Student: Which surface of the target, cytochrome c from Sulfitobacter, does this minibinder cover?
Target: MRGLACAAALAVGTTALAHSGVDDPVVMKRMVGMTDIAAHTKLLGRMAKGQDPFDAAAANAALDGIATEAARIPAQFSDRVLHPRSEALPVIWERFETFTARAEDLREIATEARGTVTEAPDLDRVMRRIGKSCSACHEAFRK
Starting binder: MSKLEKALNNFLDFAEENGQADPFDLVLLFPSGEPPSASPKAKEKFEAMSEEEKKAFDEKLDKHIDEVLKAAKEEEEQ

A model of the two together, with the target as the first chain:
């Protein structure tokens, strides 16, 4: 049954055992969303470091993608589902309002940055803000 | 086992092989050099790499990311 809190206790128990593969559609959808954000962030990072030629249209499309995926995070985590291979912590649902606020912070950062990136140096500030947002959420709700 | 399930678990395996339980921090580590929550083991591995090794590792990250997103898109279209 969705929303049963006993999943958190079972997840703690299963972290002491050998890991099994992720096959739960809820968990996989969360990981796809995080992978999508990571891909956009990596593209921005390469341009910021001069590893790829700067492309303002591509940079702003990546920011749109980050904003879109960040907006989906609260719904993706609405069901209390855990898995030993997912680093998500039970505290997400104890402090869901705070968790949602962290996802909204990322969405706002990406949204505010759209259209403001016209040359490669603009990305340094944007990348620092994105990285700080990712760190804040992951340190509180993961591991 | 679906293509997406396989791709995600391969990505998780890759992260674990490199000292990180969460592959998304590996992505942030390699572009920025300042990982938000990367493990000390992953950070040590990153810092020990030559620039050629970092480039090769970055390409492996791209491959895993692409496999996951491609598989996800194909599943959505079916």
């Amino acid at each position: 049954m969705r929303g049963l809190a006993c999943a958190a206790a079972l997840a703690v128990g299963t972290t002491a055992l050998a890991h099994s593969g992720v096959d739960d559609p809820v968990v996989m959808k969360r990981m796809v969303g995080m992978t999508d954000i990571a891909a956009h962030t990596k593209l921005l990072g390469r341009m910021a470091k001069g590893q790829d030629p700067f492309d303002a249209a591509a940079a702003n499309a990546a920011l749109d993608g980050i904003a879109t995926e960040a907006a989906r995070i609260p719904a993706q985590f609405s069901d209390r589902v855990l898995h030993p291979r997912s680093e998500a912590l039970p505290v997400i649902w104890e402090r869901f309002e705070t968790f949602t606020a962290r996802a909204e912070d990322l969405r706002e950062i990406a949204t505010e940055a759209r259209g403001t990136v016209t040359e490669a140096p603009d990305l340094d500030r944007v990348m620092r803000r994105i990285g700080k947002s990712c760190s804040a959420c992951h340190e509180a709700f993961r591991k | 086992m679906s293509k997406l399930e396989k791709a995600l678990n391969n990505f998780l395996d890759f992260a674990e092989e490199n000292g990180q339980a969460d592959p998304f921090d590996l992505v942030l580590l390699f572009p920025s050099g300042e990982p938000p929550s990367a493990s000390p083991k992953a950070k040590e591995k990153f810092e020990a790499m030559s620039e050629e090794e970092k480039k090769a590792f970055d390409e492996k990250l791209d491959k895993h990311i692409d496999e996951v997103l491609k598989a996800a898109k194909e599943e959505e279209e079916q």

Tutor: Mainly a helical face running from target Met28 to Lys42, along with Cys134 to His138 and the loop residues Arg85 and Arg142. Binder helices 1, 2 and 4 lie against it. Every structure and outcome here is a computational prediction, with no assay behind it.

Student: The first mutant has D13G, P36V, I65V and V68P. What do the old residues touch?

Tutor: Asp13 pairs with target Arg85, Pro36 meets Ser135, and Ile65 and Val68 rest against Thr35. Predicted binding is greatly reduced, and no reliable placement emerges. Glycine and proline may destabilize their helices, so we keep the start as the working design.

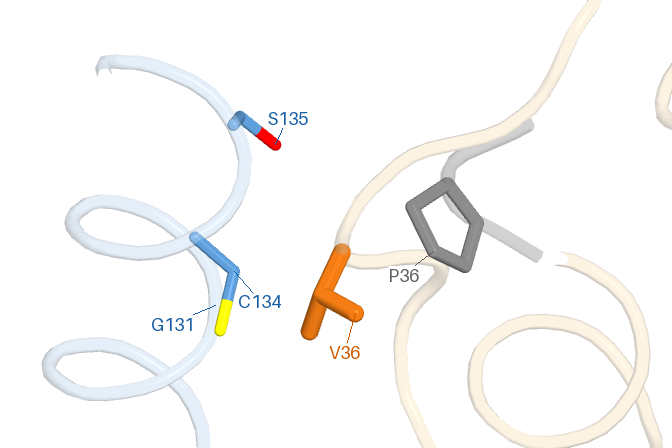
P36V near target Gly131, Cys134 and Ser135, with the old side chain gray, the new one orange and target residues blue. Each close-up shows one of several predicted models, with close polar atoms joined by dashes; a bond that most other predictions lack is treated as absent in the text.

Student: What about F24Y and P31R? Phe24 lies against target Met31, Met34 and Thr35, and Pro31 against Lys42.

Tutor: This mutant comes out behind in the prediction. Both new residues form hydrogen bonds, but binder Val27 loses target Lys42 and Leu28 loses Thr41. The polar gains may not repay the lost packing.

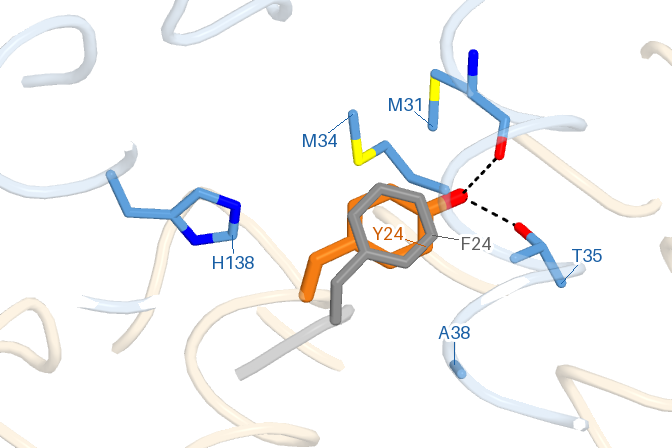
F24Y beside target Met31, Met34 and Thr35.

Student: And L4K with L69A? Leu4 covers target Val32, and Leu69 covers Thr35 and Asp36.

Tutor: The pair is predicted to be very harmful. Lys4 still reaches Val32, but Ala69 only grazes Asp36. Both changes remove hydrophobic bulk, which probably helps seal this end of the interface.

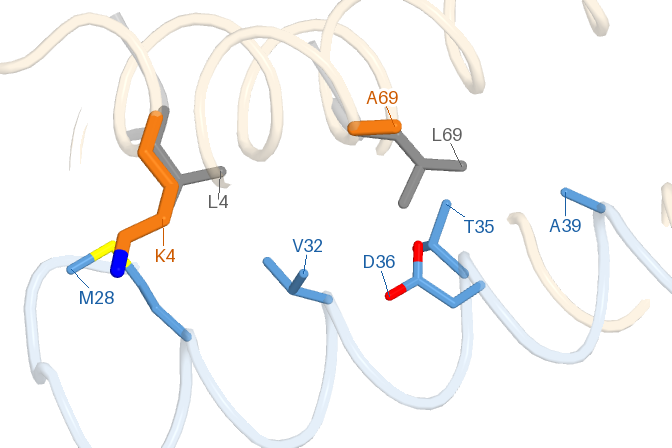
L69A and L4K near target Val32, Thr35 and Asp36.

Student: Next come L28M, P31V, S32G and P36D.

Tutor: Leu28 touches target Thr41 and Cys134, Pro31 touches Lys42, Ser32 brushes Lys49, and Pro36 meets Ser135. Predicted binding is improved, and all four changes enter the working design. Val31 now also reaches target Gly45 and Met127, while binder Phe24 shifts to lie among Met34, Ile37, Ala38, Cys134 and His138. Met28 keeps Thr41; Gly32 and Asp36 touch little. Better seating of helix 2 may explain it, though no single change can take the credit.

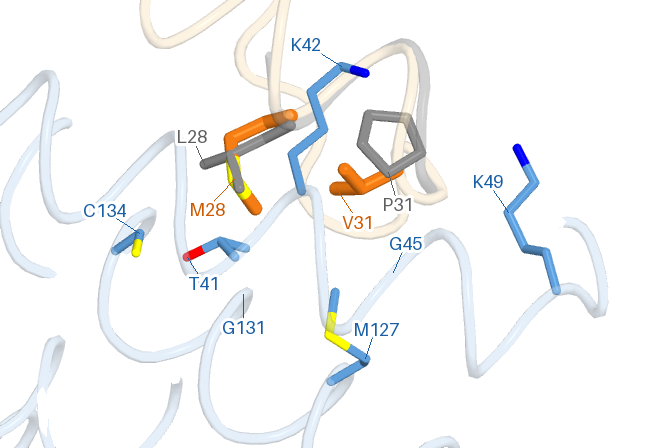
P31V and L28M near target Thr41, Lys42, Gly45 and Met127.

Student: How about E5I, N9V, D22K and F24T?

Tutor: Glu5 sits near the like charge of target Asp23, Asn9 hydrogen-bonds to Val22 and Arg85, Asp22 pairs with Arg142, and Phe24 fills its pocket. A far weaker binder is expected. The pose shifts, with Thr24 out by target Glu87 and Lys22 by Lys143. Losing the ring and those polar anchors probably outweighs any relief from repulsion.

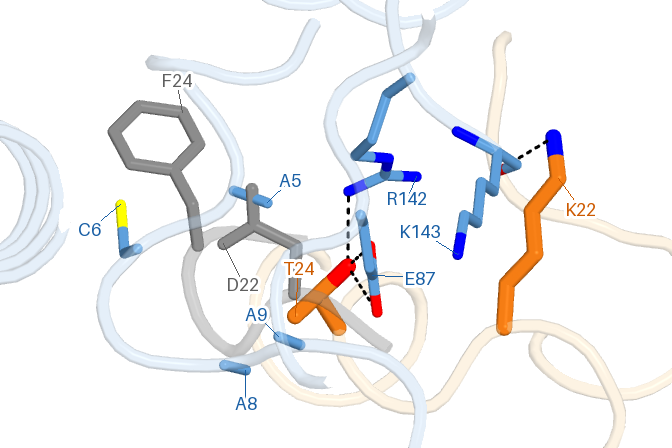
F24T and D22K near target Glu87, Arg142 and Lys143, with the old binder laid onto the new pose.

Student: Suppose we take L4V, D13E, F24L and F30Q. Leu4 meets target Val32, Asp13 pairs with Arg85, Phe24 is in its pocket, and Phe30's backbone bonds to Lys49.

Tutor: That mutant is inferior by the score. Glu13 loses the salt bridge, and the other new residues make only glancing contacts. Leucine seems a poor substitute for the broad ring at 24.

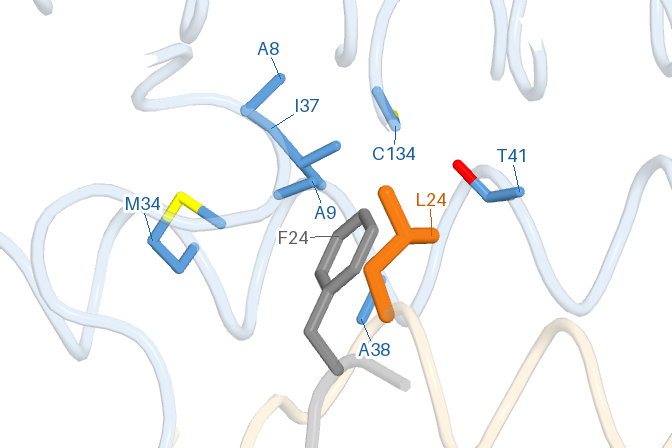
F24L near target Met34, Ile37, Ala38 and Cys134.

Student: What of L12F, F24Y, E34D and I65V?

Tutor: Leu12 lies against target Met31 and Arg85, Phe24 against the pocket, and Ile65 against Thr35 and Ala39; Glu34 pairs with Arg128. Predicted binding is reduced. Most packing survives, but Tyr24 misses Ile37, and Asp34 trades the salt bridge for a hydrogen bond to Ser135. Tyrosine's hydroxyl may suit this largely nonpolar site poorly.

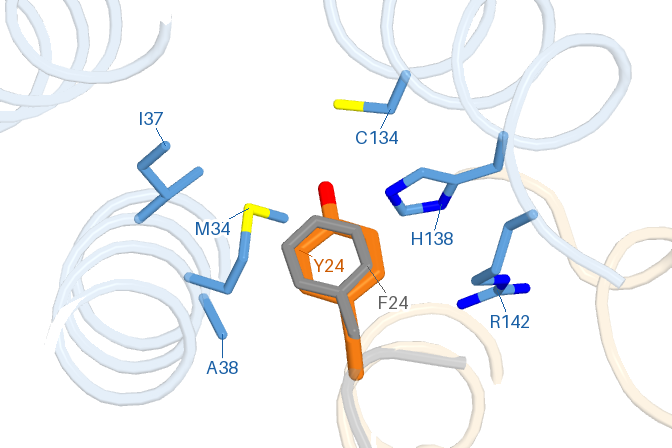
F24Y among target Met34, Ile37, Ala38 and His138.

Student: And Q20M, F24N, V31A and S37D? Gln20 and Ser37 have no lasting contacts, Phe24 has its pocket, and Val31 meets target Lys42, Gly45 and Met127.

Tutor: These are predicted to be harmful together. Asn24 keeps only Met34 and Ala38, Ala31 no longer reaches Gly45 or Met127, and Met20 and Asp37 add little. Smaller side chains probably leave the surface underfilled.

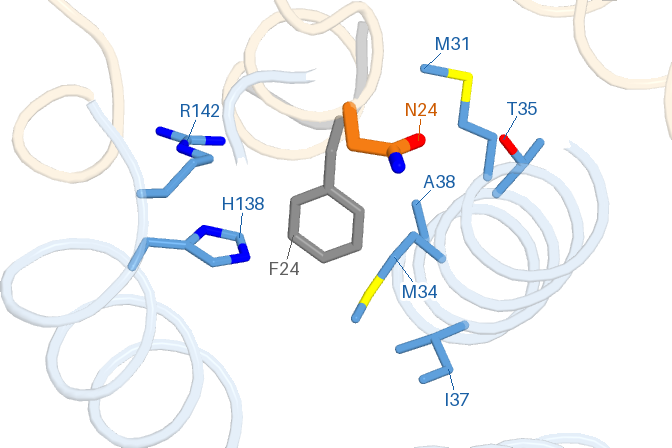
F24N near target Met34, Ile37, Ala38 and His138.

Student: Then D25L with L69A? Asp25 pairs with target Arg142, and Leu69 covers Thr35 and Asp36.

Tutor: It falls behind in the prediction. Leu25 leans against His138 and Arg142 but cannot balance the arginine's charge, and Ala69 loses touch with the target. Either could be responsible.

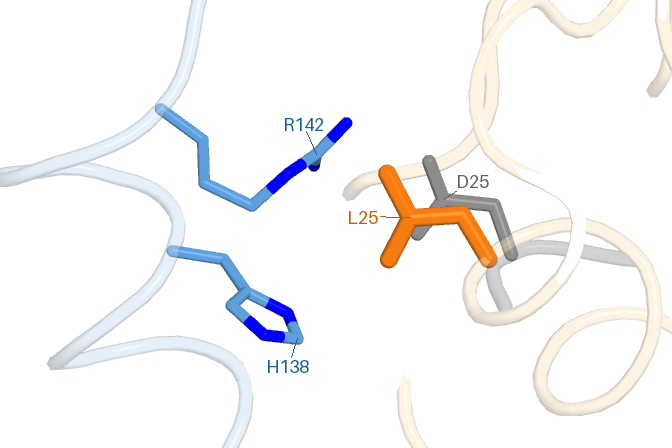
D25L beside target His138 and Arg142.

Student: What happens with L8Q, L12W, F24L and D58Y?

Tutor: Leu8 and Leu12 share target Met31, Phe24 occupies the pocket, and Asp58 pairs with Lys42 and Arg46. The mutant is far inferior by the score. Gln8 bonds to the backbone of target Met28 and Trp12 spreads to Val22 and Ser86, but Leu24 keeps only Met34 and Tyr58 holds nothing. The emptier pocket and lost salt bridges are likely costs.

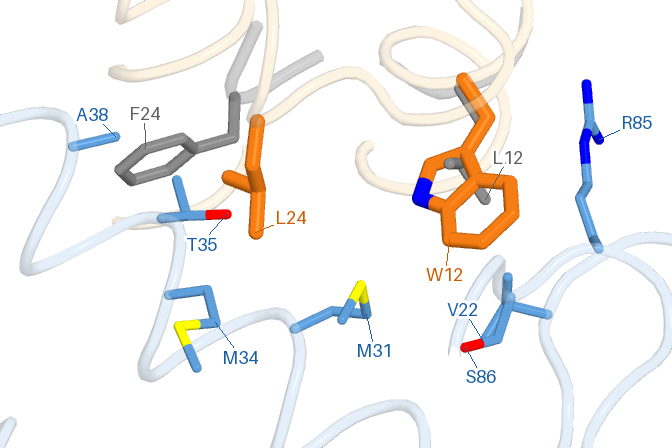
F24L and L12W near target Val22, Met31, Met34 and Arg85.

Student: Now F24M, L61E, I65L and V68N. Besides the pocket residue, these involve Leu61 on target Lys42, Ile65 on Thr35 and Ala39, and Val68 on Thr35.

Tutor: Predicted binding is sharply reduced. Glu61 gains a salt bridge to Lys42, but Met24 touches only Ile37 and Ala38, Leu65 leaves Thr35, and Asn68 scarcely reaches it. An added charge pair apparently cannot replace that packing.

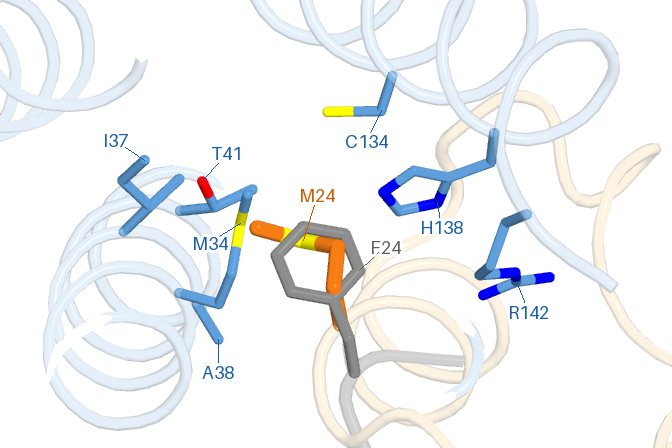
F24M near target Ile37, Ala38, Cys134 and His138.

Student: What about L12E, A21R, F24L and D62E?

Tutor: Leu12 meets target Met31 and Arg85, Ala21 meets Glu87, Phe24 sits in the pocket, and Asp62 pairs with Lys42. This is expected to be a weaker binder. Glu62 keeps its salt bridge, but neither Glu12 nor Arg21 forms one, despite opposite charges nearby. Glu12 loses Met31 and Leu24 reaches only Met34 and Thr35, again suggesting lost hydrophobic contact.

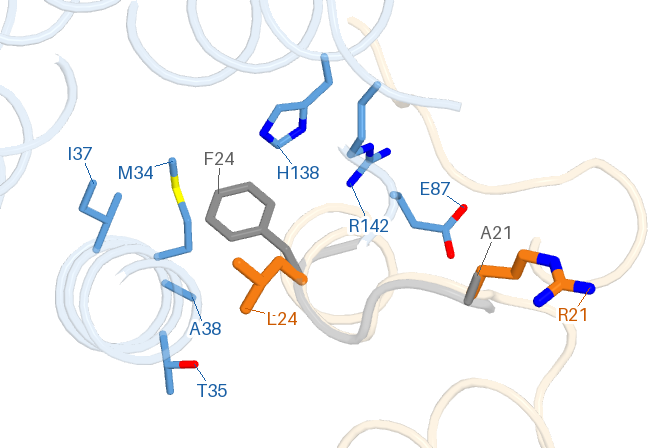
F24L and A21R near target Met34, Thr35 and Glu87.

Student: And N9R, L12N, E34G and D58Q?

Tutor: Asn9 bonds to target Val22 and Arg85, Leu12 covers Met31, Glu34 pairs with Arg128, and Asp58 with Lys42 and Arg46. The mutant comes out far behind in the prediction. All those interactions disappear, with Arg9 moving to target Ser20. Removing acids and adding arginine probably suits this basic surface badly.

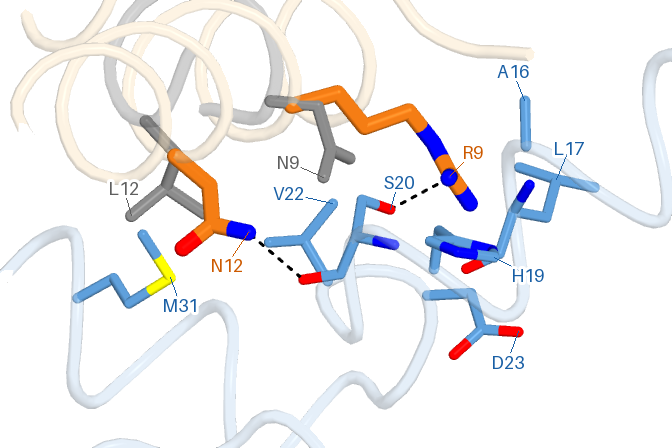
N9R and L12N near target Ser20, Val22 and Met31.

Student: How do F30H and G33I fare? Phe30's backbone bonds to target Lys49, and Gly33 has no regular partner.

Tutor: They are predicted to be helpful, and both join the working design. His30 keeps the backbone bond, binder Val31 gains one to Lys49, and Ile33 settles against target Met127 and Gly131. Covering that nonpolar patch is a plausible reason, although the changes never appear separately.

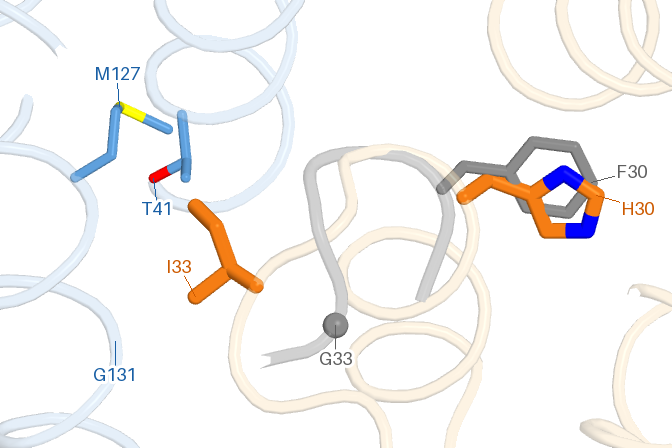
G33I and F30H near target Thr41, Met127 and Gly131.

Student: Consider L12Q, D25Q, V31E and L61D. Leu12 covers target Met31, Asp25 pairs with Arg142, and Val31 and Leu61 flank Lys42.

Tutor: Expect a much weaker binder. Glu31 and Asp61 form salt bridges to target Lys49 and Lys42, respectively, but Gln12 loses Met31, Gln25 loses Arg142, and binder Met28 lifts off Ala38 and Thr41. Acids seem unable to compensate, even beside lysines.

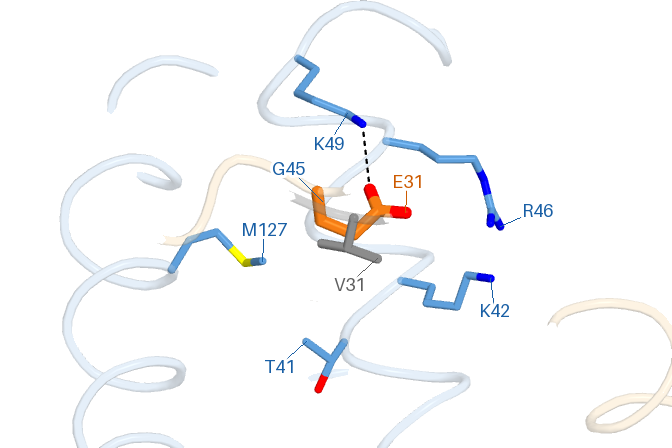
V31E near target Lys42, Gly45 and Lys49.

Student: What about L8V, M28A, H30E and A72F?

Tutor: Leu8 touches target Met28 and Met31, the binder's own Met28 touches Ala38 and Thr41, His30 bonds to Lys49, and Ala72 meets Val32. Predicted binding is about unchanged, so the working design stays. Val8 keeps only Met31 and Ala28 loses contact, while Glu30 pairs with Lys42 and Phe72 adds Lys29. Gains and losses may cancel.

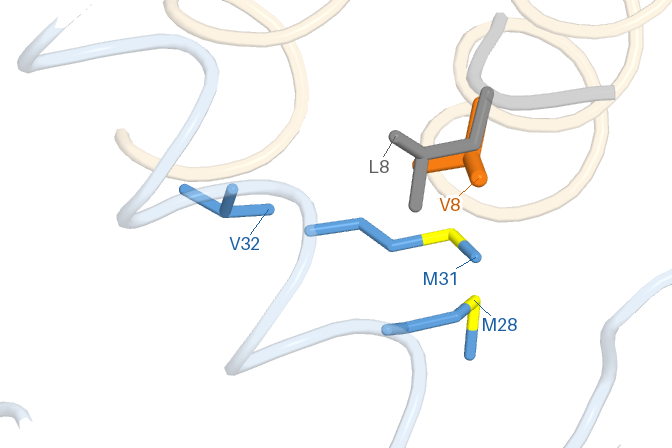
L8V beside target Met28, Met31 and Val32.

Student: And F11H, E16D, M28F and V68T? Phe11 skims target Thr35, Glu16 pairs with Arg85, binder Met28 meets Ala38 and Thr41, and Val68 meets Thr35.

Tutor: The set is predicted to be harmless, with no clear gain, and is not carried forward. His11, Asp16 and Thr68 preserve the old contacts. Phe28 touches target Thr41, Gly131 and Cys134, but binder Ile33 loses Gly131, perhaps an even trade.

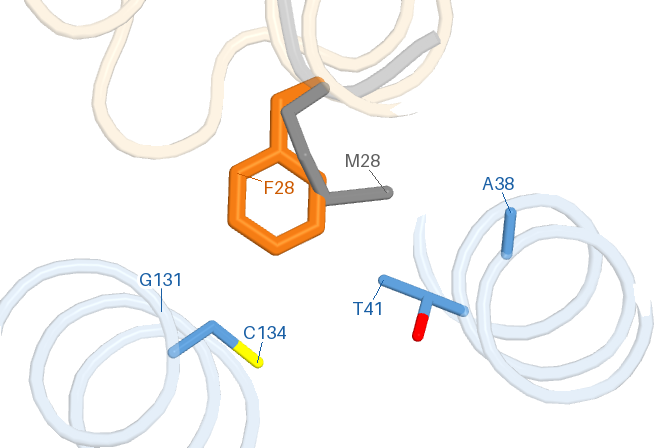
M28F near target Thr41, Gly131 and Cys134.

Student: What of L8Q with D62S? Leu8 lies against target Met28 and Met31, and Asp62 pairs with Lys42.

Tutor: The mutant is roughly level by the score, and the working design stands. Gln8 retains both methionines, and Ser62 hydrogen-bonds to Lys42. Binder Asp58 still pairs with that lysine, which may make Asp62's charge dispensable.

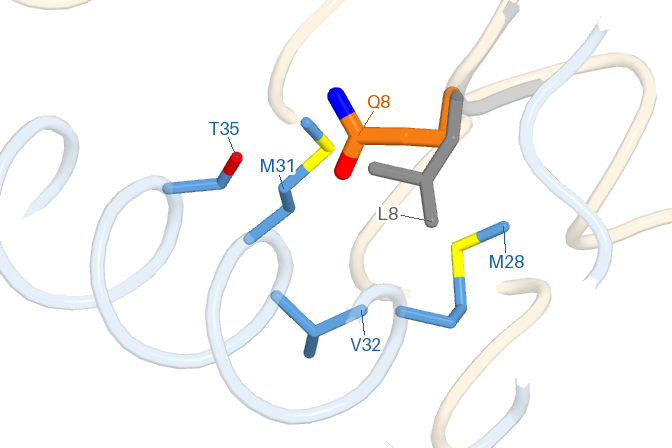
L8Q beside target Met28, Met31 and Val32.

Student: Which design is best overall?

Tutor: The one carrying L28M, F30H, P31V, S32G, G33I and P36D. It is expected to be a far stronger binder than the start, and its interface is confidently predicted.
Final binder: MSKLEKALNNFLDFAEENGQADPFDLVMLHVGIEPDSASPKAKEKFEAMSEEEKKAFDEKLDKHIDEVLKAAKEEEEQ

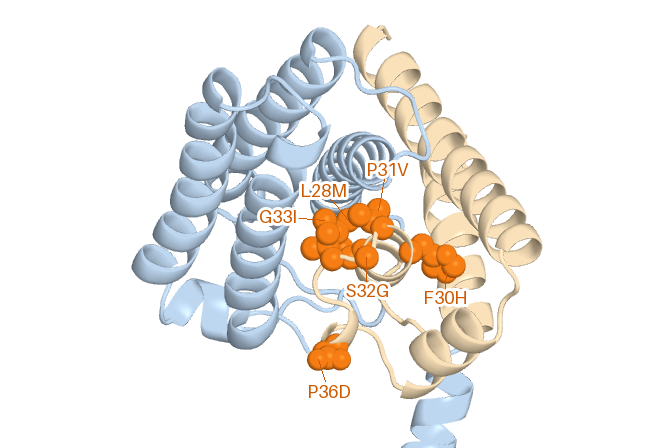
The whole final complex, with the target pale blue, the binder pale orange and side chains that differ from the start as orange spheres.

Student: So what does this target want from a binder?

Tutor: The predictions favor phenylalanine at binder position 24, among target Met34, Ile37, Ala38, Cys134 and His138. Every mutant replacing it falls behind, though always with other changes. They also favor nonpolar side chains at 31 and 33, near target Lys42 and Met127, and hydrophobic cover from Leu4, Leu12, Leu61, Ile65 and Leu69 along the target's Met31 to Lys42 helix.

Around that core, they favor Asn9 bonding to the backbone of target Val22, and acids facing basic target residues: 13 and 16 toward Arg85, 22 and 25 toward Arg142, and 58 toward Lys42 and Arg46. Binder positions 8, 28 and 62 look more tolerant. The predictions argue against shrinking the core side chains, trading them for charges, stripping the anchoring acids, and putting glycine or proline within the contacting helices.